The target was a TlpA family protein disulfide reductase from Hymenobacter.

Target sequence: MVLQVLGSWCPNCMDETNFLAPWYEKNKGRGVEIIGLGYERTPDQTLASQKLLKMKQRMNVGYDLAVAGVASKDSASKSLPQLAGVLAFPTTIFLDKKGEVRKVHTGFSGPGTGKYYQQEIADFNKTIDMLLKE

Starting minibinder: GIQSLSSKKVMKKIMRVLIRIARQLLKKKGGKNRNSQTKRLLKIFTKAFSSMKELNKKKDLDEESKELFKEFEKIYKIFEKALKNDSN

Co-folded model of the target and the binder:
């Protein structure tokens, strides 16, 4: 399973989604699940949901997305100061069948980076292939 | 009409996934992942559950949804206690 931590405002997240959306359509029959957790720049959950739904439709995202919070630290800092800090976007979390975290990947090098983009794709597929063997 | 981003069924699926992950994080006693990565993952999940709880605040929740929120609250209290011990 893959958890994608994203925001619709994040250019590197859009580059990752441009890769993941068609990849998911080709690979979902292998028993791979992707869930997107959207952290938006508004506390208005109706507006945040609309932004993410618009992105999902525009980019033909076939995997599930949900509004998961605000990208700023404001709401989290008030109740739990120990969790204060900035989320990195995108963050991609790879899980085995037991729900154990096997890899956390921060950032994404888009197509304009050339060989670094090719390395992103290769590393992603290698991780998925390893997890599916288990 | 305007479609919602995620249905009640999708929200429950996501909650079940996040709870499964959080339980696995709890099993890793002995100092593994008490570092910045564990704190980052807990922040991601806490924000997600708080967001889902707020979205359903005025709705009539089914029994499974109520149990999922209760289960995450139990897991969260365990993490909260652990974080207080690591506050230095």
């Amino acid at each position: 399973m893959v958890l994608q931590v994203l925001g619709s405002w994040c250019p590197n997240c859009m580059d990752e989604t441009n890769f993941l959306a068609p990849w998911y359509e080709k690979n979902k029959g292998r028993g791979v699940e992707i869930i997107g957790l959207g952290y938006e720049r508004t506390p208005d959950q109706t507006l945040a949901s609309q932004k993410l739904l618009k992105m999902k439709q525009r980019m033909n995202v076939g995997y599930d997305l949900a509004v998961a919070g605000v990208a700023s630290k404001d709401s989290a800092s008030k109740s739990l100061p120990q969790l204060a800090g900035v989320l990195a976007f995108p963050t991609t979390i790879f899980l085995d069948k037991k729900g154990e975290v096997r890899k956390v990947h921060t950032g994404f090098s888009g197509p304009g980076t050339g060989k670094y983009y090719q390395q992103e794709i290769a590393d992603f597929n290698k991780t998925i292939d390893m997890l599916l063997k288990e | 009409g305007i479609q919602s981003l995620s249905s009640k069924k999708v929200m429950k699926k996501i909650m079940r996934v996040l709870i499964r992950i959080a339980r696995q994080l709890l099993k890793k006693k002995g100092g593994k992942n008490r570092n910045s990565q564990t704190k980052r993952l807990l922040k991601i999940f806490t924000k997600a559950f708080s967001s889902m709880k707020e979205l359903n605040k005025k709705k009539d929740l089914d029994e499974e949804s109520k149990e999922l929120f209760k289960e995450f609250e139990k897991i969260y209290k365990i993490f909260e206690k652990a974080l207080k011990n690591d506050s230095n």

Every structure here was computed rather than measured, as was every call on whether binding rose, fell or held.

Trial 1 made S6R/L41M. The binder's Ser6 grazed the target's Leu65 and Ala66, while Leu41, on helix 2, packed against the target's Ile93 and Val101. With these mutations in place, predicted binding was weaker than for the parent, the best design so far. Arg6 only brushed the target's Ser49 and Met41 lost Val101, so looser packing may have been the cost.

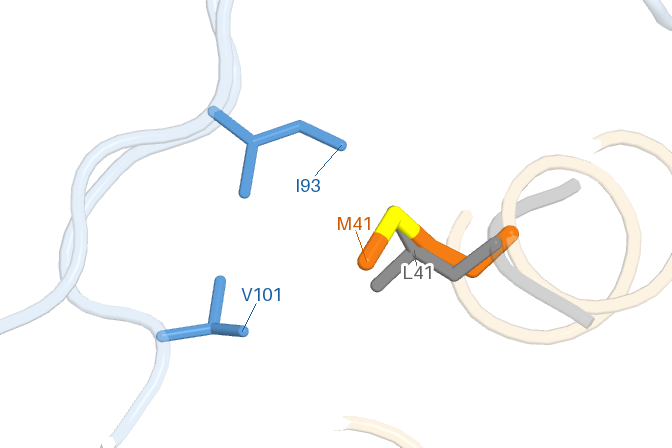
L41M beside the target's Ile93 and Val101, with the old side chain gray, the new one orange and target residues blue. Each close-up shows one of several predicted models, with close polar atoms joined by dashes; the text follows the consensus of the predictions, so the two can differ.

Trial 2 tried K28M/I44Q/K84S. Lys28 formed a salt bridge with the target's Glu100, Ile44 packed against its Val5 and Tyr39, and Lys84 skimmed its Gln82. The computed verdict was much worse binding. The binder could not be placed reliably, perhaps because it had lost a charge pair and put a polar amide on a greasy patch.

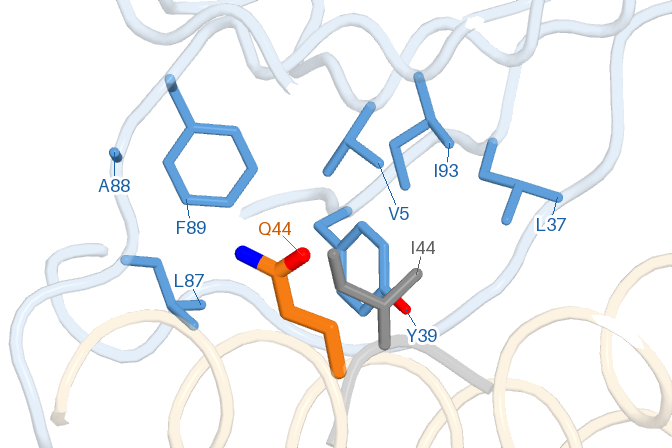
I44Q near the target's Val5, Tyr39 and Leu87.

Trial 3 changed the last two of those positions and a neighbor with K43Y/I44L/K84Q. Lys43 hydrogen-bonded to the target backbone at Leu83 and Gly85. Predicted binding was essentially unaffected. Tyr43 bonded instead to the target backbone at Ser75 and Ala76, Leu44 packed on its Tyr39 and Leu87, and Gln84 made no lasting contact. The new interactions apparently offset the old.

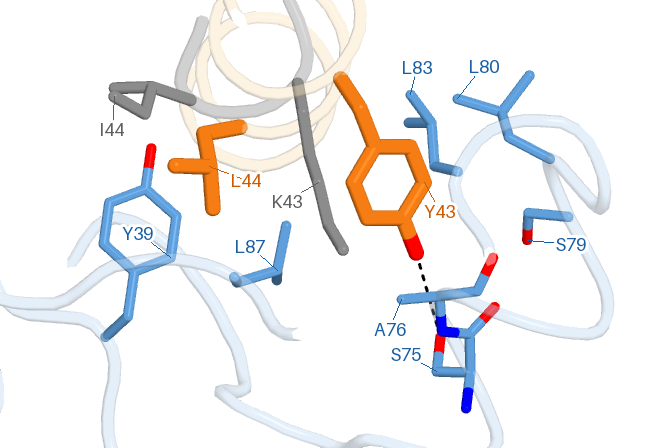
K43Y/I44L among the target's Tyr39, Ser75, Ala76 and Leu87.

Trial 4 introduced L5H/A48E. Leu5, in the binder's opening loop, nestled among the target's Ser49, Leu52, Leu53, Leu65 and Ala66, while Ala48 sat against its Ala68. The variant was predicted to bind far less avidly than the parent. No dependable complex emerged, plausibly because both mutations put polar groups into snug, nonpolar sites.

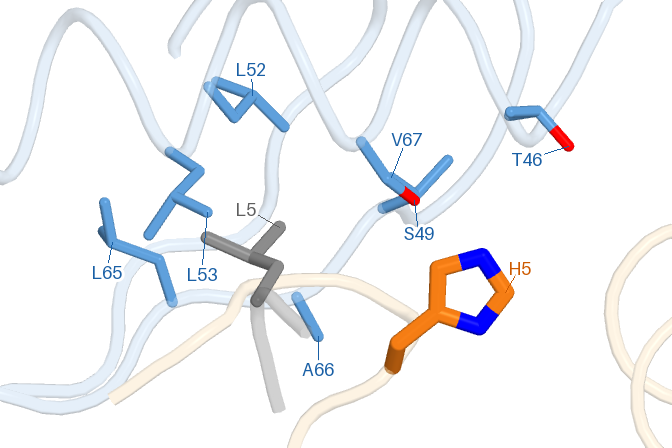
L5H, laid onto the parent's pose, near the target's Leu52, Leu53 and Leu65.

Trial 5 was L18R/E80R. Leu18, on helix 1, lightly touched the target's Leu3 and Leu37, and Glu80, on helix 3, rested on its Leu80. The variant was expected to show much weaker binding. Its position on the target was uncertain. Arginine may have suited the leucines poorly or disturbed the binder's own fold.

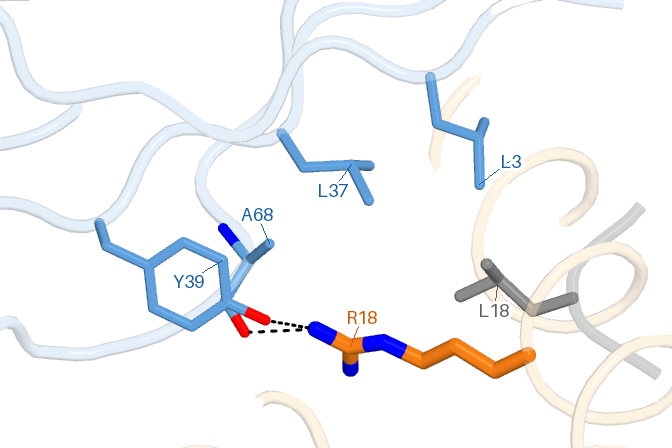
L18R near the target's Leu3 and Leu37.

Trial 6 made G1S/L5V. Gly1 had no lasting contact, and Leu5 occupied the target's leucine cluster. Upon these mutations, the complex was predicted to form more readily, and the variant became the parent. Ser1 stayed free, while Val5 kept the cluster but released the target's Ala66. The binder's Ser6 now packed there and hydrogen-bonded to the target backbone at Leu65 and Val67. A smaller hydrophobic side chain may have let the loop settle closer.

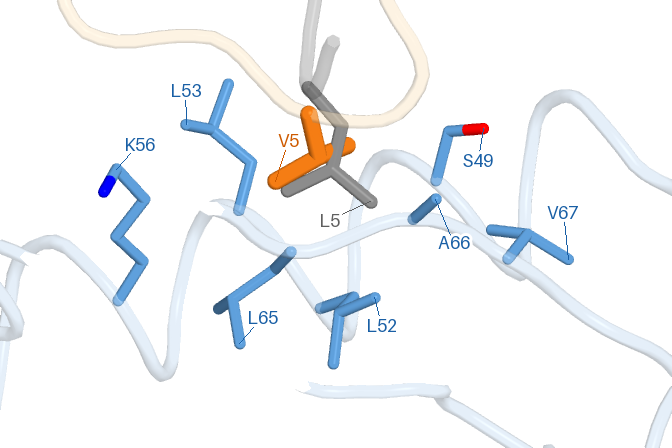
L5V among the target's Ser49, Leu52, Leu53 and Leu65.

Trial 7 tried S4D/V10K/S51F. Ser4 brushed the target's Leu53 and Lys56, Val10 packed on its Asp64, and Ser51 hydrogen-bonded to its Gln45. With all three in place, modelled binding was weaker. Asp4 made little contact, Lys10 paired with the target's Asp64 but approached its like-charged Lys56, and Phe51 spread over its Val67 to Val70. The binder's Ser6 lost its new hydrogen bonds, which may have outweighed the added packing.

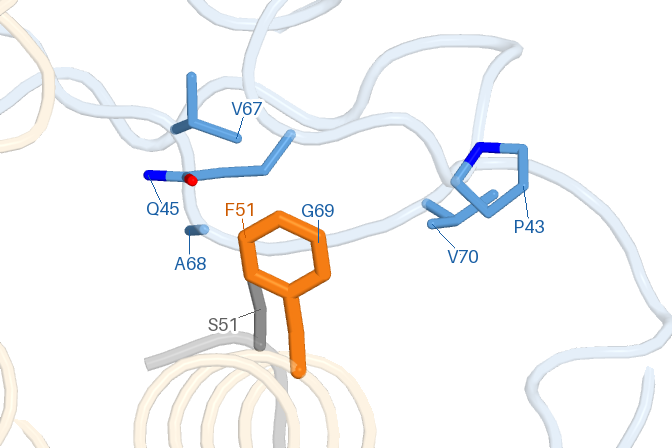
S51F beside the target's Gln45 and Val67 to Val70.

Trial 8 altered helix 2 with L42I/I44A/L55M. Leu42 packed on the target's Leu83, Ile44 on its Val5, and Leu55 on its Gln45. The computed verdict was poorer binding. Met55 additionally reached the target's Val67, but Ile42 lost contact and Ala44 traded Val5 for Tyr39, suggesting thinner hydrophobic cover in the middle of the helix.

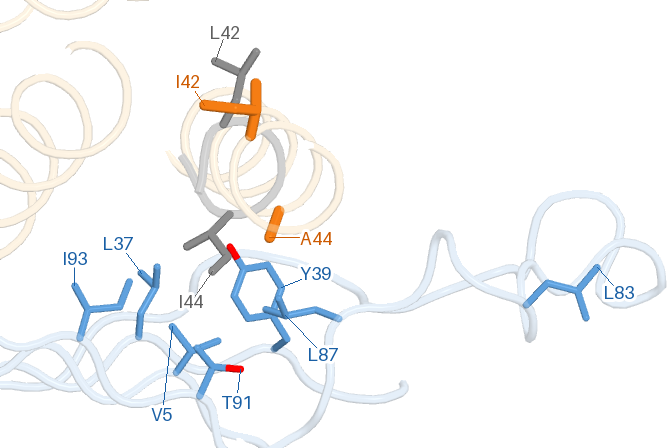
I44A/L42I near the target's Val5, Tyr39 and Leu83.

Trial 9 was K28R/K47E. In this parent, Lys28 only skimmed the target's Glu100, while Lys47 packed on its Tyr39 and Leu87 and formed a salt bridge with its Asp74. Predicted binding suffered. Arg28 held no contact, and Glu47 kept some packing but lost the bridge. An acid was probably unwelcome near the target's aspartate.

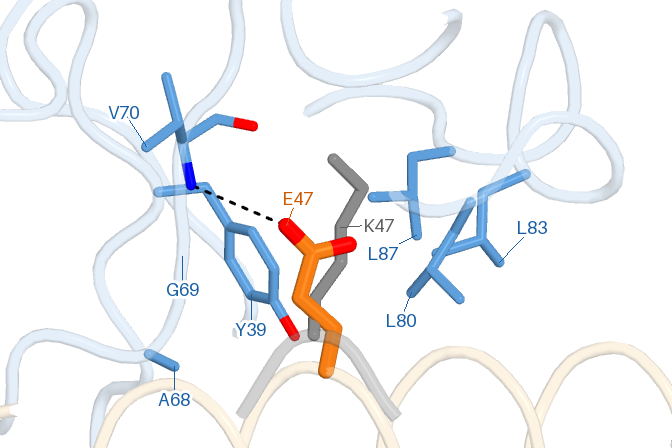
K47E near the target's Tyr39, Val70 and Leu87.

Trial 10 paired that charge reversal with a loop mutation in S6F/K47E. Ser6 anchored the loop to the target backbone at Leu65 and Val67. The variant was predicted to bind far less avidly. Phe6 packed on the target's Gln45, Ser49 and Val67 without those hydrogen bonds, and Glu47 again lacked the salt bridge. Losing the anchor may explain the steeper fall.

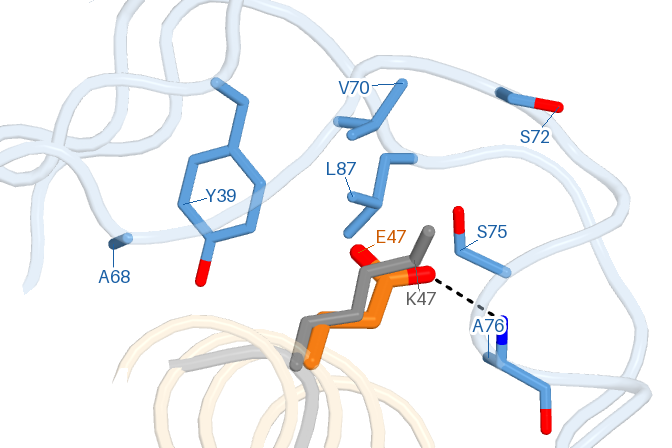
K47E near the target's Tyr39 and Ala76.

Trial 11 introduced A48V/E54Y/E80R. Ala48 shared a backbone hydrogen bond with the target's Ala68, Glu54 grazed its Gln45, and Glu80 bonded to its Ser79 and packed on its Leu80. The variant was expected to show weaker binding. Val48 made only glancing contacts, Tyr54 and Arg80 made no lasting ones, and the binder's Leu41 and Leu42 lost packing. These scattered losses singled out no one mutation.

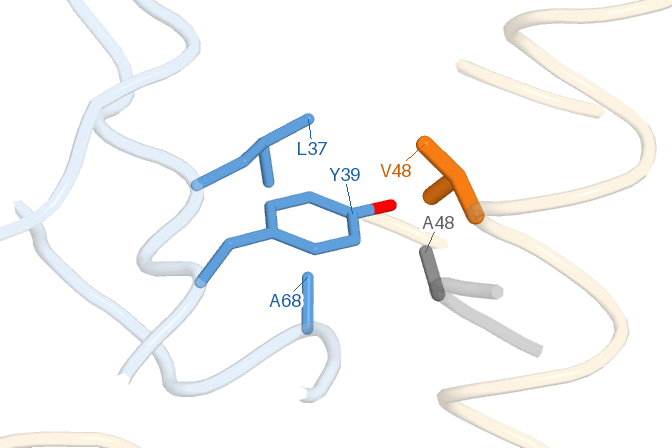
A48V beside the target's Leu37, Tyr39 and Ala68.

Trial 12 made Q24R/K47M/A48V. Gln24, on helix 1, rested on the target's Glu100, Lys47 paired with its Asp74, and Ala48 bonded to its Ala68. Upon these mutations, the modelled complex formed more readily, and the variant became the parent. Arg24 lay along the target's Lys98 to Glu100 loop, hydrogen-bonding to the Lys98 backbone. Met47 packed on the target's Asp74, Leu83, Val86 and Leu87, while Val48 again touched little. Hydrophobic packing seemed able to replace the salt bridge, though no mutation could be credited alone.

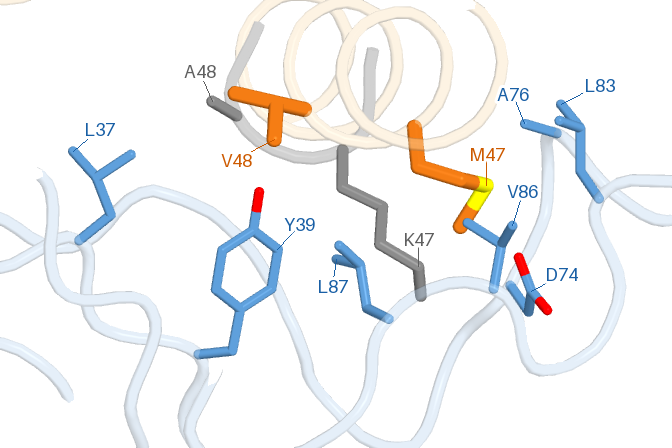
K47M/A48V near the target's Tyr39, Leu83, Val86 and Leu87, with the old binder laid onto the new pose.

Trial 13 tried I2V/K13R. Ile2 had no lasting contact, while Lys13 formed salt bridges with the target's Glu33 and Asp64 and packed on its Ile35. With these in place, predicted binding was about the same, and the parent was kept. Val2 stayed free and Arg13 reproduced the lysine's contacts, suggesting that either positive residue served.

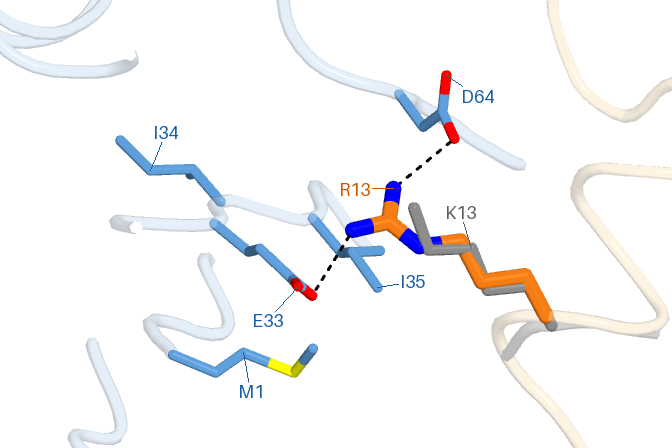
K13R beside the target's Glu33, Ile35 and Asp64.

Trial 14 was R24H/L55N/L83N. Arg24 held the target's Lys98 loop, Leu55 covered its Gln45 and Val67 to Gly69, and the binder's Leu83 met the target's Gln82 and Leu83. The computed verdict was much worse binding. His24 preserved the arginine's contacts, but Asn55 kept only Gln45 and Asn83 let go. Replacing the leucines with small polar residues was the likelier cause.

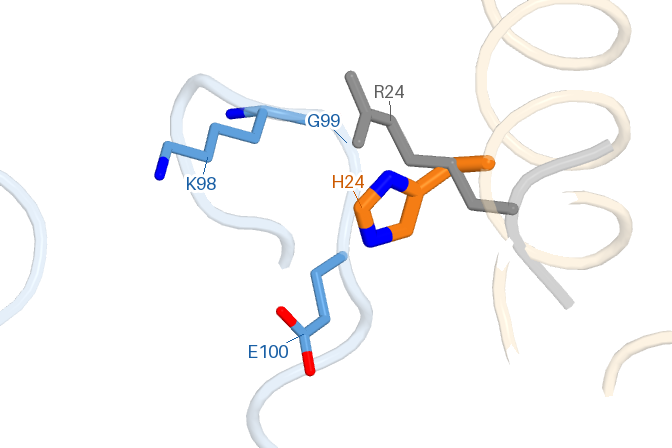
R24H against the target's Lys98, Gly99 and Glu100.

Trial 15 introduced V5T/I44Y/S50G. Val5 sat in the target's leucine cluster, Ile44 now only brushed the patch around its Val86 and Ile93, and Ser50 skimmed its Ser75 and Ala76. Predicted binding suffered badly. Tyr44 gained packing, but Thr5 and Gly50 made no lasting contact, and the binder's Ser6 lost its bond to the target's Leu65. Threonine's hydroxyl may have unseated the loop, and glycine may have weakened helix 2.

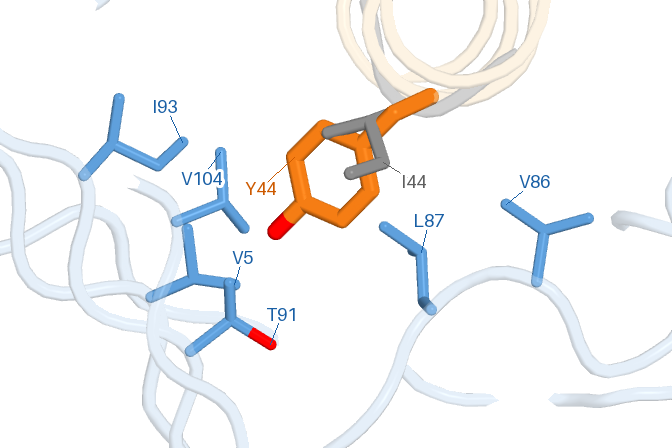
I44Y among the target's Val86, Leu87, Thr91 and Ile93.

Trial 16 made K28R/S51F. Lys28 again paired with the target's Glu100, and Ser51 hydrogen-bonded to its Tyr39 and the Ala68 backbone. The variant was predicted to bind far less avidly. Arg28 only grazed the glutamate, while Phe51 packed around the target's Val67 without hydrogen bonds. As in trial 7, the ring may have been a poor substitute for a small hydrogen-bonding side chain.

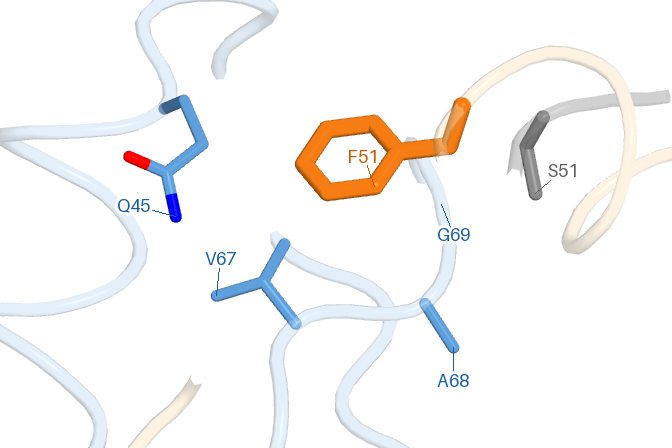
S51F near the target's Gln45 and Val67 to Gly69, with the old binder laid onto the new pose.

Trial 17 tried V10F/L41V/K84Y. Val10 packed on the target's Asp64, Leu41 on its Val101, and Lys84 on its Leu80. The variant was expected to show much weaker binding. Phe10 and Val41 kept their partners, but Tyr84 lost contact, and the binder's Gln3, Lys13 and Arg20 each gave up an interaction. Bulk at position 10 may have shifted helix 1, though the contacts did not clearly explain so large a drop.

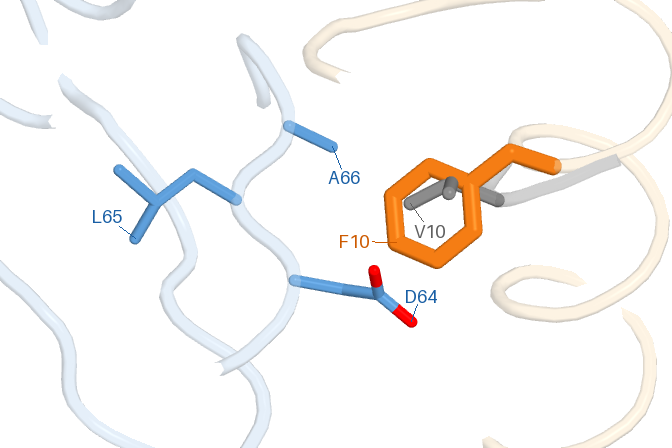
V10F beside the target's Asp64, Leu65 and Ala66.

The best design overall came from trial 12 and carried G1S/L5V/Q24R/K47M/A48V. It had a confidently modelled interface and was predicted to bind far better than the starting design.

Final sequence: SIQSVSSKKVMKKIMRVLIRIARRLLKKKGGKNRNSQTKRLLKIFTMVFSSMKELNKKKDLDEESKELFKEFEKIYKIFEKALKNDSN

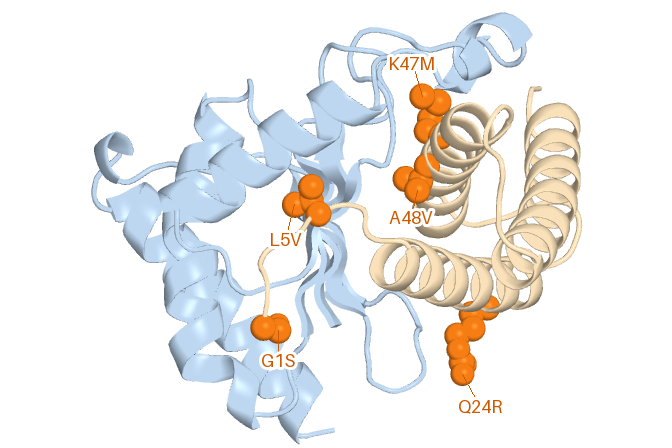
The final complex, with the target pale blue, the binder pale orange and the side chains that differ from the start as orange spheres.

Because mutations always came in groups, the lessons for single positions are inferences. The predictions favored a compact hydrophobic residue at binder position 5 for the target's leucine cluster, with Ser6 bonding to the adjacent backbone. On helix 1, they favored a positive residue at 13 for the target's Glu33 and Asp64, aliphatic residues at 14, 17 and 21 against its strands, and Arg24 and Lys28 at its Lys98 to Glu100 loop.

On helix 2, the predictions favored Leu41 and Phe45 over the target's Val101, isoleucine or leucine at 44, Met47 against its Leu83, Val86 and Leu87, a small hydrogen-bonding residue at 51, and Leu55 over its Val67 to Gly69. The binder's Glu80 and Leu83 added support from helix 3. Variants were predicted to fare worse with polar residues at 5, 18, 44, 55 or 83, glutamate at 47 or 48, arginine at 28 or 80, or phenylalanine at 6, 10 or 51.